Reading the interface of a minibinder against a CGNR zinc finger protein

The starting design is a helical minibinder of 91 residues. It sits with its second and third helices against its target, a zinc finger CGNR domain-containing protein from Nesterenkonia. All structures and binding effects described here are computed predictions, and none was measured.

Target sequence: METDELKPAPQPLQLVQQFLNTRSLMRNFDLLDTPLSFAIWCEEVAGMPLEQMPEDRELRRYKSLREALRAVLLAHISGSPAEKASAAQALNRVTGPDLLQASFNELAEPKVSARADTEPSLEGRLMEAAVDAHYKQTWARLKVCANEDCRWSFFDSSKNRSATWCDMAICGSRAKMRLYRQRHNSS

Starting design: MALLRRALRNRKWAYPYIFLLELRELAEEFEAEYGVKLPRELAPEVFHFVEKAAKEEGLSFEDFTEEEDLRRFMRRHIRRFLRRWFRRHRR

Modelled complex:
Amino acid sequence: METDELKPAPQPLQLVQQFLNTRSLMRNFDLLDTPLSFAIWCEEVAGMPLEQMPEDRELRRYKSLREALRAVLLAHISGSPAEKASAAQALNRVTGPDLLQASFNELAEPKVSARADTEPSLEGRLMEAAVDAHYKQTWARLKVCANEDCRWSFFDSSKNRSATWCDMAICGSRAKMRLYRQRHNSS
Amino acid sequence: MALLRRALRNRKWAYPYIFLLELRELAEEFEAEYGVKLPRELAPEVFHFVEKAAKEEGLSFEDFTEEEDLRRFMRRHIRRFLRRWFRRHRR
């Protein structure tokens, strides 16, 4: 990985991390705000070149999917069953039907894969990656930063699955400073 | 090549095509100077930076009637981004 991103997920799960990171609150961008920046992301980052320029409705749908996924990844930190259930319900309301299929690979092993009538959709690849990560026991390690002004997606490779910040030196410190100011600015 | 074919069919694809050509050329210059590689993952963020710069100047890419004016605009703002990024990654 030649990026300066901290804590990259393994492939194919990294696609989900990269999709979440099409928005940065800290750097004040959202690549889904325009079809052109999203198209470049698909080409250069996702490796899934678009055939047609996306419509605004399609971008809004991907934004909804992204933020529903972000809520699920945030719930990986909290661990509350109610929070996980709520995030799952929200994600299920925005995911499309018929994204995945059962198949058998060249070793006769069963797999759940993105549908392949033609090229798989980005949404299909994202769901395929999430299911794959679940069975590899890496899904719960994909998180978003606990700093509410950040929410950058990172992979928690720690032994106890206990990381809460994308970068403790930056986001951990900023989150602690905000909490301190809130408690001292109550007047 | 595939991006060029799309650009020939639909003018909106010309902007990513021109941008990626200019970014690759300028990134190679900075990479040679600073000894580090620009991550491929930054391309869409650089494009977003250029788009935002156009908006802040009251422009859309469609307002550029001459391709060379568009290329010059893109190169100016790509250089601004790359200078900042490579300074942070200088040895």

Binder Y15, P16, F19 and F47 cover a hydrophobic patch around target L36 and I40. Binder P44 nestles among target L31, I40, W41 and V45, while binder H48 lies against target F29 and L31. On another side, binder W13 rests on target A39 and the loop from L50 to M53. Binder R6, R40 and E45 form salt bridges with target E43, E44 and R27, respectively.

Edits always name binder residues. Each candidate is made from and compared with the current lead, which at first is the starting design.

Briefly: L20K/L42K and binding?

Result: Predicted binding improves, and this candidate becomes the current lead. Binder L20 only rests against target E44, whereas K20 forms salt bridges with E43 and E44. Binder K42 pairs with target D4, although it sits near the like-charged target R27, which L42 just grazed. Positive charge probably suits this acidic surface, but neither edit can be credited alone.

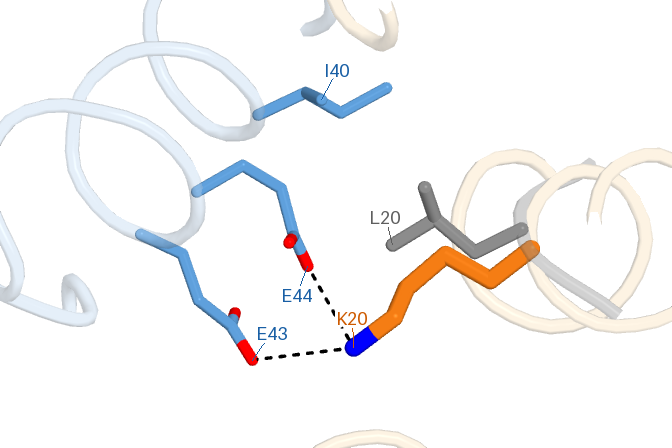
L20K beside target I40, E43 and E44, with the old side chain gray, the new one orange and target residues blue. In every panel, a dashed line is a polar contact in that particular model; the discussion ignores those that don't recur across predictions.

What is the verdict on F19Y/F47M: a help, a hindrance, or neither?

Result: A predicted hindrance, so the lead stays. Binder Y19 still meets target I40, and binder M47 still covers target L36, S37 and I40. Binder R40 loses its salt bridge to target E44 as contacts appear near the target's N terminus. The edited positions' own contacts do not explain the decline.

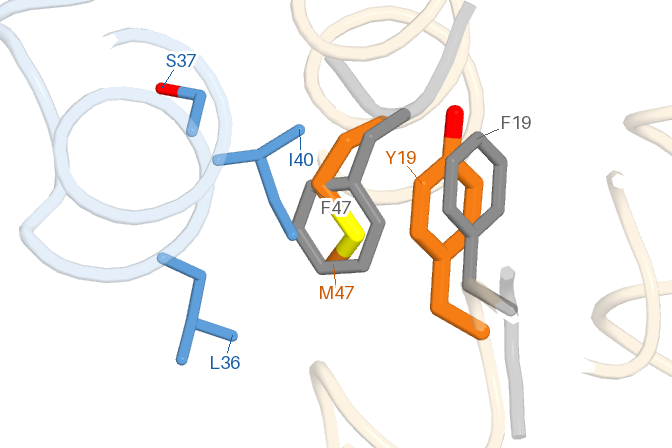
F19Y/F47M with target L36, S37 and I40.

Does H48S/E56R make this a weaker binder?

Result: Yes, far weaker in the prediction, and the edits are dropped. No reliable bound arrangement emerges. In the lead, binder H48 lies against target F29 and L31, while binder E56 has no lasting contact, so losing the histidine ring is the likelier cause.

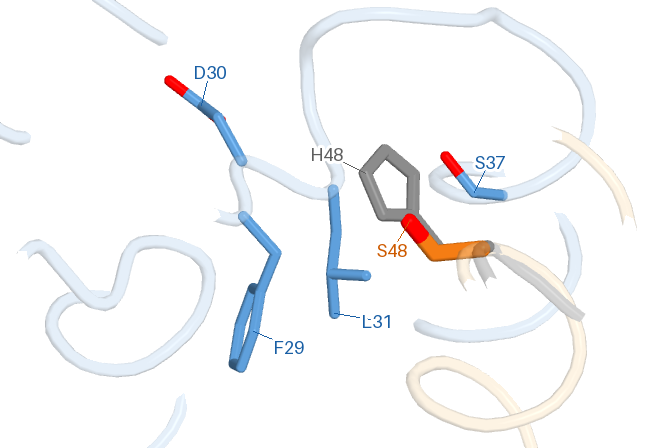
H48S laid onto the lead's pose, near target F29, D30, L31 and S37.

Suppose R40M/H48Q is introduced. What happens to binding?

Result: Predicted binding decreases sharply, and the lead stands. The candidate cannot be placed on the target with confidence. Methionine lacks the charge that pairs binder R40 with target E44, and glutamine offers no ring to target F29 and L31. Either loss could matter.

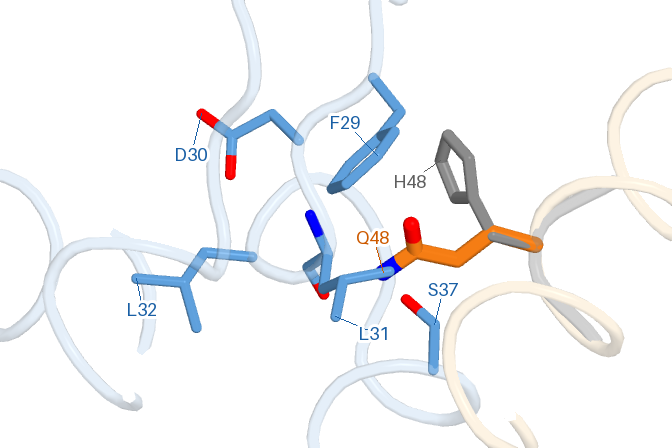
H48Q overlaid on the lead's pose, with target F29, L31 and their neighbours.

In short, what does R6H/P16F do to binding?

Result: It impairs modelled binding and is not kept. Binder R6 pairs with target E43 and hydrogen bonds to the target L50 backbone, but the shorter H6 holds no steady contact. Binder F16 keeps target I40 and trades L36 for A39 and E43. The lost arginine is a plausible cause, though the bulky phenylalanine may contribute.

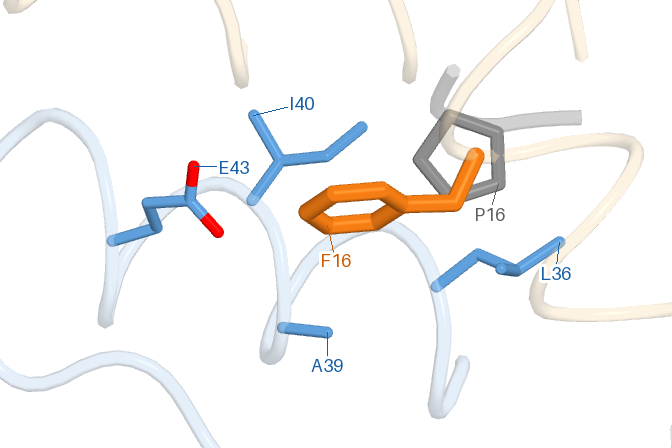
P16F among target L36, A39, I40 and E43.

Is W13Q/K20N a help, a hindrance, or neither?

Result: A large hindrance to predicted binding, leaving the lead in place. Binder Q13 gives up the tryptophan's packing against target A39, L50, Q52 and M53. Binder N20 only brushes target E44, with the lysine's salt bridges gone. Unedited binder R6 also loses its contacts, suggesting that this whole side loosens.

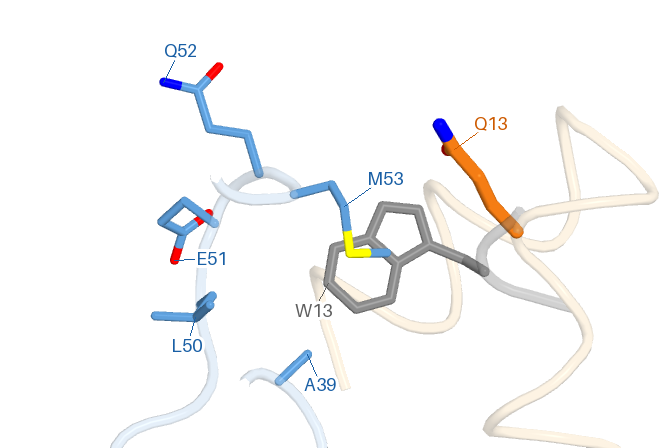
W13Q beside target A39 and the loop from L50 to M53.

Does R40Q/E45N weaken binding?

Result: Yes, computed binding is much weaker, so neither edit is retained. Binder Q40 still hydrogen bonds to target E44, but without a salt bridge. Binder N45 loses the bridge to target R27 and only skims F29 and L31. Lost charge pairing and the shorter reach of asparagine may both count.

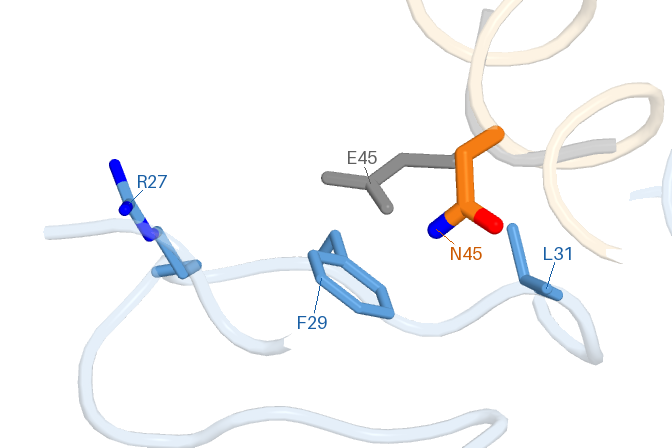
E45N with target R27, F29 and L31.

If Y15E/R88E goes in, what happens to binding?

Result: Predicted binding decreases, and the lead is unchanged. Binder E15 hardly reaches target L36, where the tyrosine packed, and binder E88 loses the arginine's hydrogen bond to the target M1 backbone. A carboxylate is probably a poor partner for leucine, though the two effects cannot be separated.

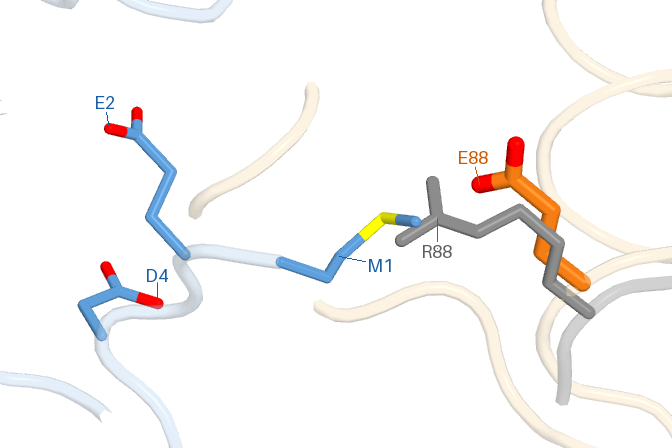
R88E near target M1, E2 and D4.

Briefly: P44L/H48W and binding?

Result: Modelled binding is severely impaired, with no dependable pose, and the pair is set aside. Binder P44 fits among target L31, I40, W41 and V45, and binder H48 shares target L31. Both replacements are larger, so crowding is a reasonable guess.

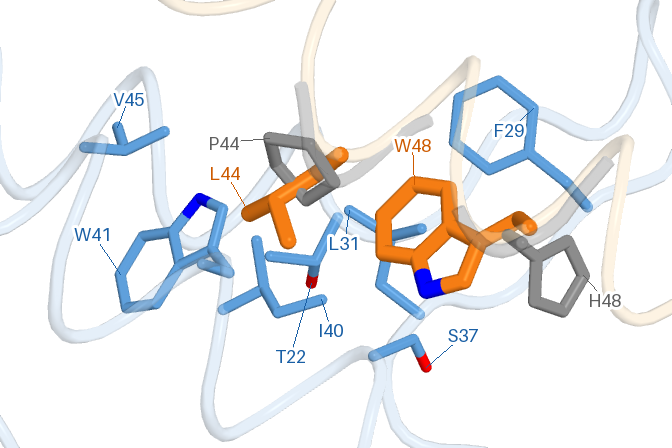
P44L/H48W placed on the lead's pose, among target F29, L31, I40, W41 and V45.

How should H48K/E51N be judged: help, hindrance, or neither?

Result: A major predicted hindrance, and the lead holds. The bound position is too uncertain to read new contacts. Lysine replaces the ring facing target F29 and L31 with a flexible, charged chain, while asparagine may be too short to keep binder E51's hydrogen bond to target T34.

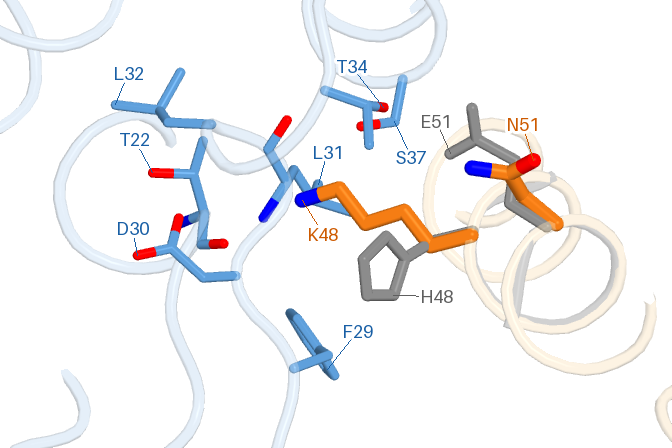
H48K/E51N laid onto the lead's pose, near target F29, L31, T34 and S37.

Is the binder weaker with W13R/K42D?

Result: Yes, it is expected to be far weaker, and the edits go no further. Binder R13 merely grazes target E51 in place of the tryptophan's broad packing, and binder D42 loses the salt bridge to target D4. Binder R6 again lets go, hinting that W13 helps hold it in position.

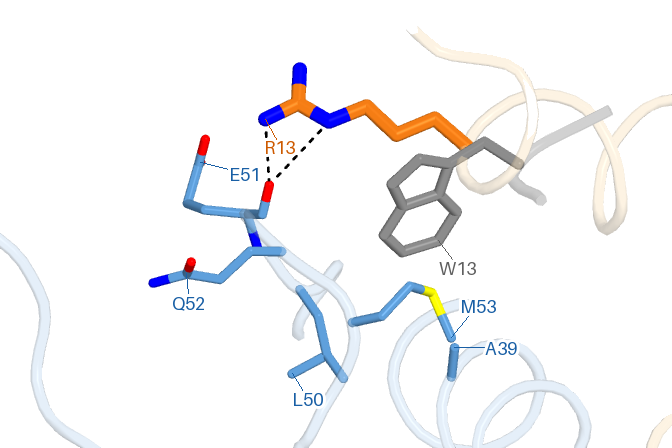
W13R with target A39, L50, E51, Q52 and M53.

What happens to binding when E41V/H48R is introduced?

Result: Predicted binding falls steeply, so the lead remains. No trustworthy pose is found. In the lead, binder E41 leans on target V45 and binder H48 on target F29 and L31. Every replacement of H48 coincides with an uncertain pose, which implicates the histidine, although it is never edited alone.

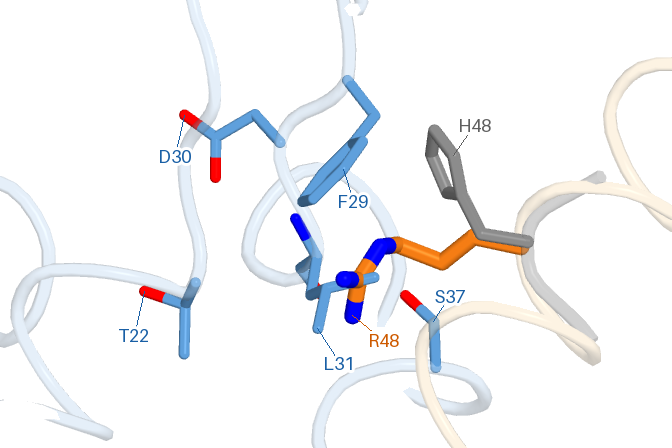
H48R overlaid on the lead's pose, beside target T22, F29, D30, L31 and S37.

How does R5E/H89N affect binding?

Result: There is essentially no predicted effect, and the lead is kept. Binder position 5 has no steady target contact before or after. Binder N89 loses the histidine's hydrogen bond to target E5, so that peripheral bond seems to contribute little.

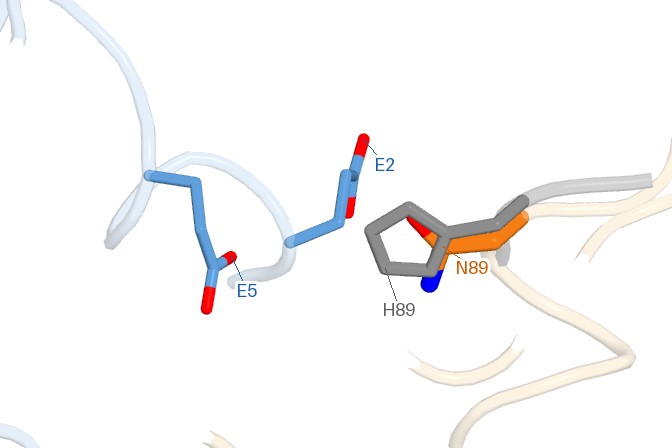
H89N near target E2 and E5.

Would R6W/E51L help binding, hinder it, or neither?

Result: It greatly hinders computed binding and is discarded. Binder W6 hydrogen bonds to the backbone of target L50 and E51 and packs along that loop, but the salt bridge to target E43 is gone. Binder L51 cannot hydrogen bond to target T34 through its side chain and scarcely meets it. Added packing apparently fails to replace these polar links.

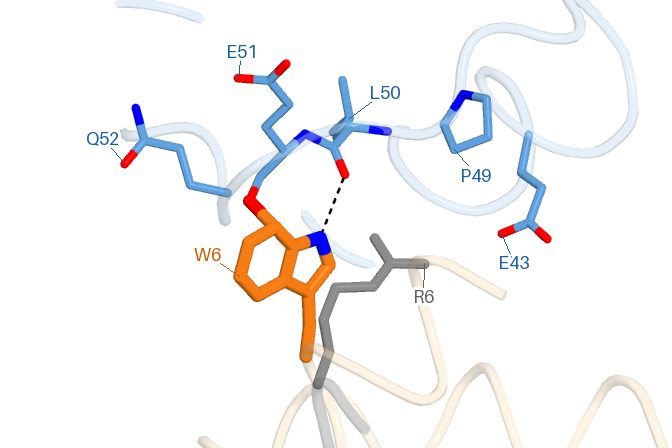
R6W beside target E43 and the loop from P49 to Q52.

Does F61Y/R88H make for a weaker binder?

Result: Yes, predicted binding is weaker, and the lead stays. Binder Y61 settles against target L36 more fully than the phenylalanine does, but binder H88 loses the hydrogen bond to the target M1 backbone. That loss or the added hydroxyl may be responsible; the contacts do not settle it.

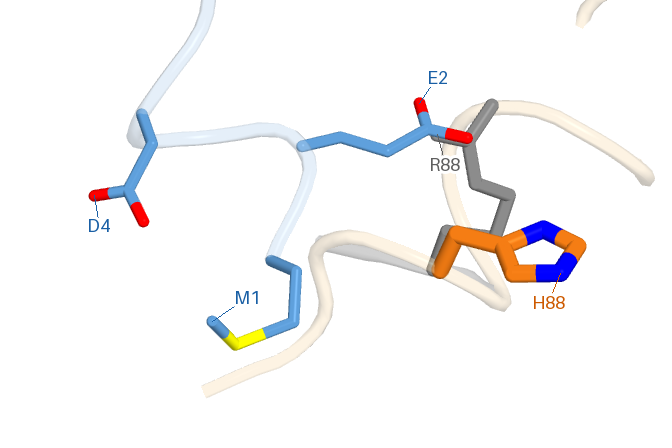
R88H with target M1, E2 and D4.

Suppose P16M/F47M is introduced. What happens to binding?

Result: Predicted binding increases, and this candidate becomes the current lead. Binder M16 lies across target A39, I40 and E43, where proline met L36 and I40. Binder M47 keeps target L36, S37 and I40. Binder E51 and F61 now reach target L36 and binder K12 reaches target M53, while a few contacts lapse, including binder W13 with target A39.

Flexible methionines may mould well to this target helix. Yet F47M also appears in a poorer candidate, as does binder F16 with the same partners as M16, so the combination seems to matter and neither edit earns sole credit.

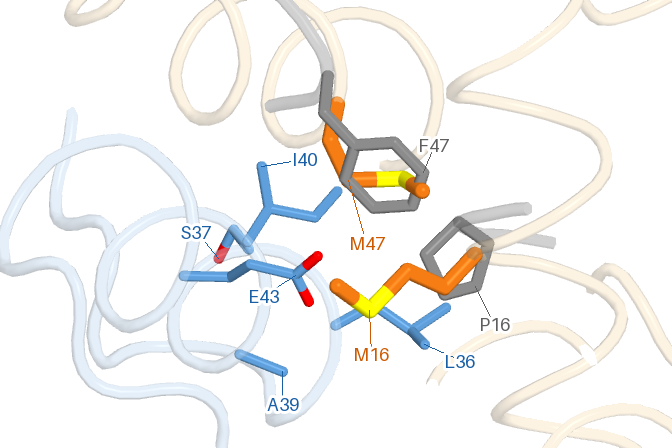
P16M/F47M against target L36, S37, A39, I40 and E43.

Briefly: E45Q/R88M and binding?

Result: Modelled binding is about the same, and the edits are not carried forward. Binder Q45 rests on target F29 just as E45 does. In this lead, binder E45 already lacks its salt bridge to target R27 and binder R88 has no steady contact, which may explain why both charges are dispensable here.

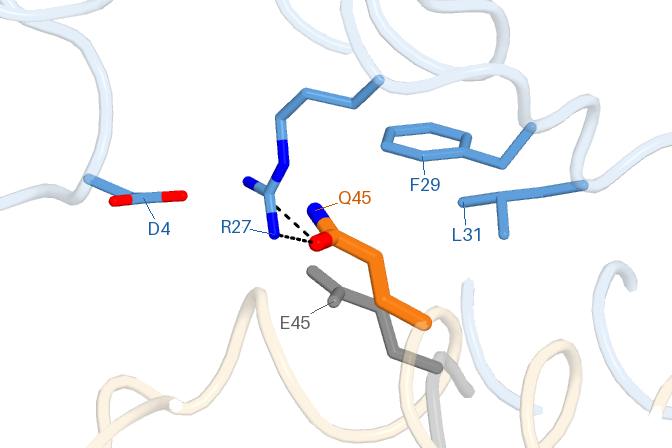
E45Q near target D4, R27, F29 and L31.

The best design overall carries P16M/L20K/L42K/F47M. It is predicted to bind better than the starting design, with a confidently modelled interface.

Final design: MALLRRALRNRKWAYMYIFKLELRELAEEFEAEYGVKLPREKAPEVMHFVEKAAKEEGLSFEDFTEEEDLRRFMRRHIRRFLRRWFRRHRR

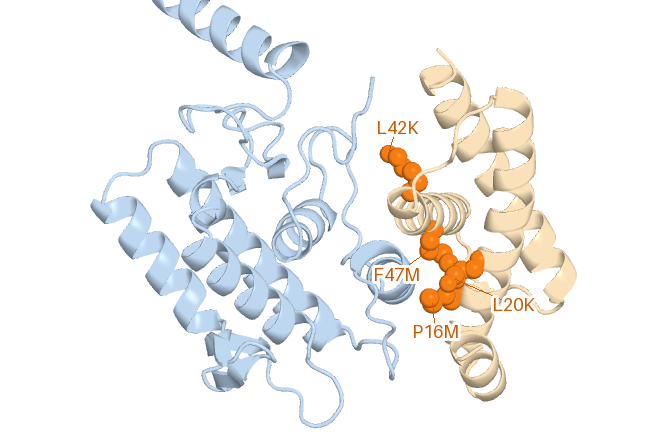
The whole final complex, with the target pale blue, the binder pale orange and the side chains of P16M/L20K/L42K/F47M as orange spheres.

For this target, the predictions favor nonpolar cover over target L36 and I40, supplied by binder Y15, F19 and the methionines at 16 and 47, with compact P44 alongside. They favor keeping binder H48 against target F29 and L31, and the broad ring of binder W13 on the target loop from L50 to M53.

Around that core, they favor long, positive side chains at binder positions 6, 20 and 40, facing target E43 and E44, and lysine at binder 42, which ends up paired with target E2. Binder E51 supplies a hydrogen bond to target T34, and either glutamate or glutamine suits binder 45 in the final design.

The predictions argue against replacing binder H48 or W13, trading away the polar links of binder R6 and E51, or placing acids at binder 15 and 42. Binder positions 5 and 89 look tolerant. Because every candidate carries paired edits, each of these single-position preferences remains an inference.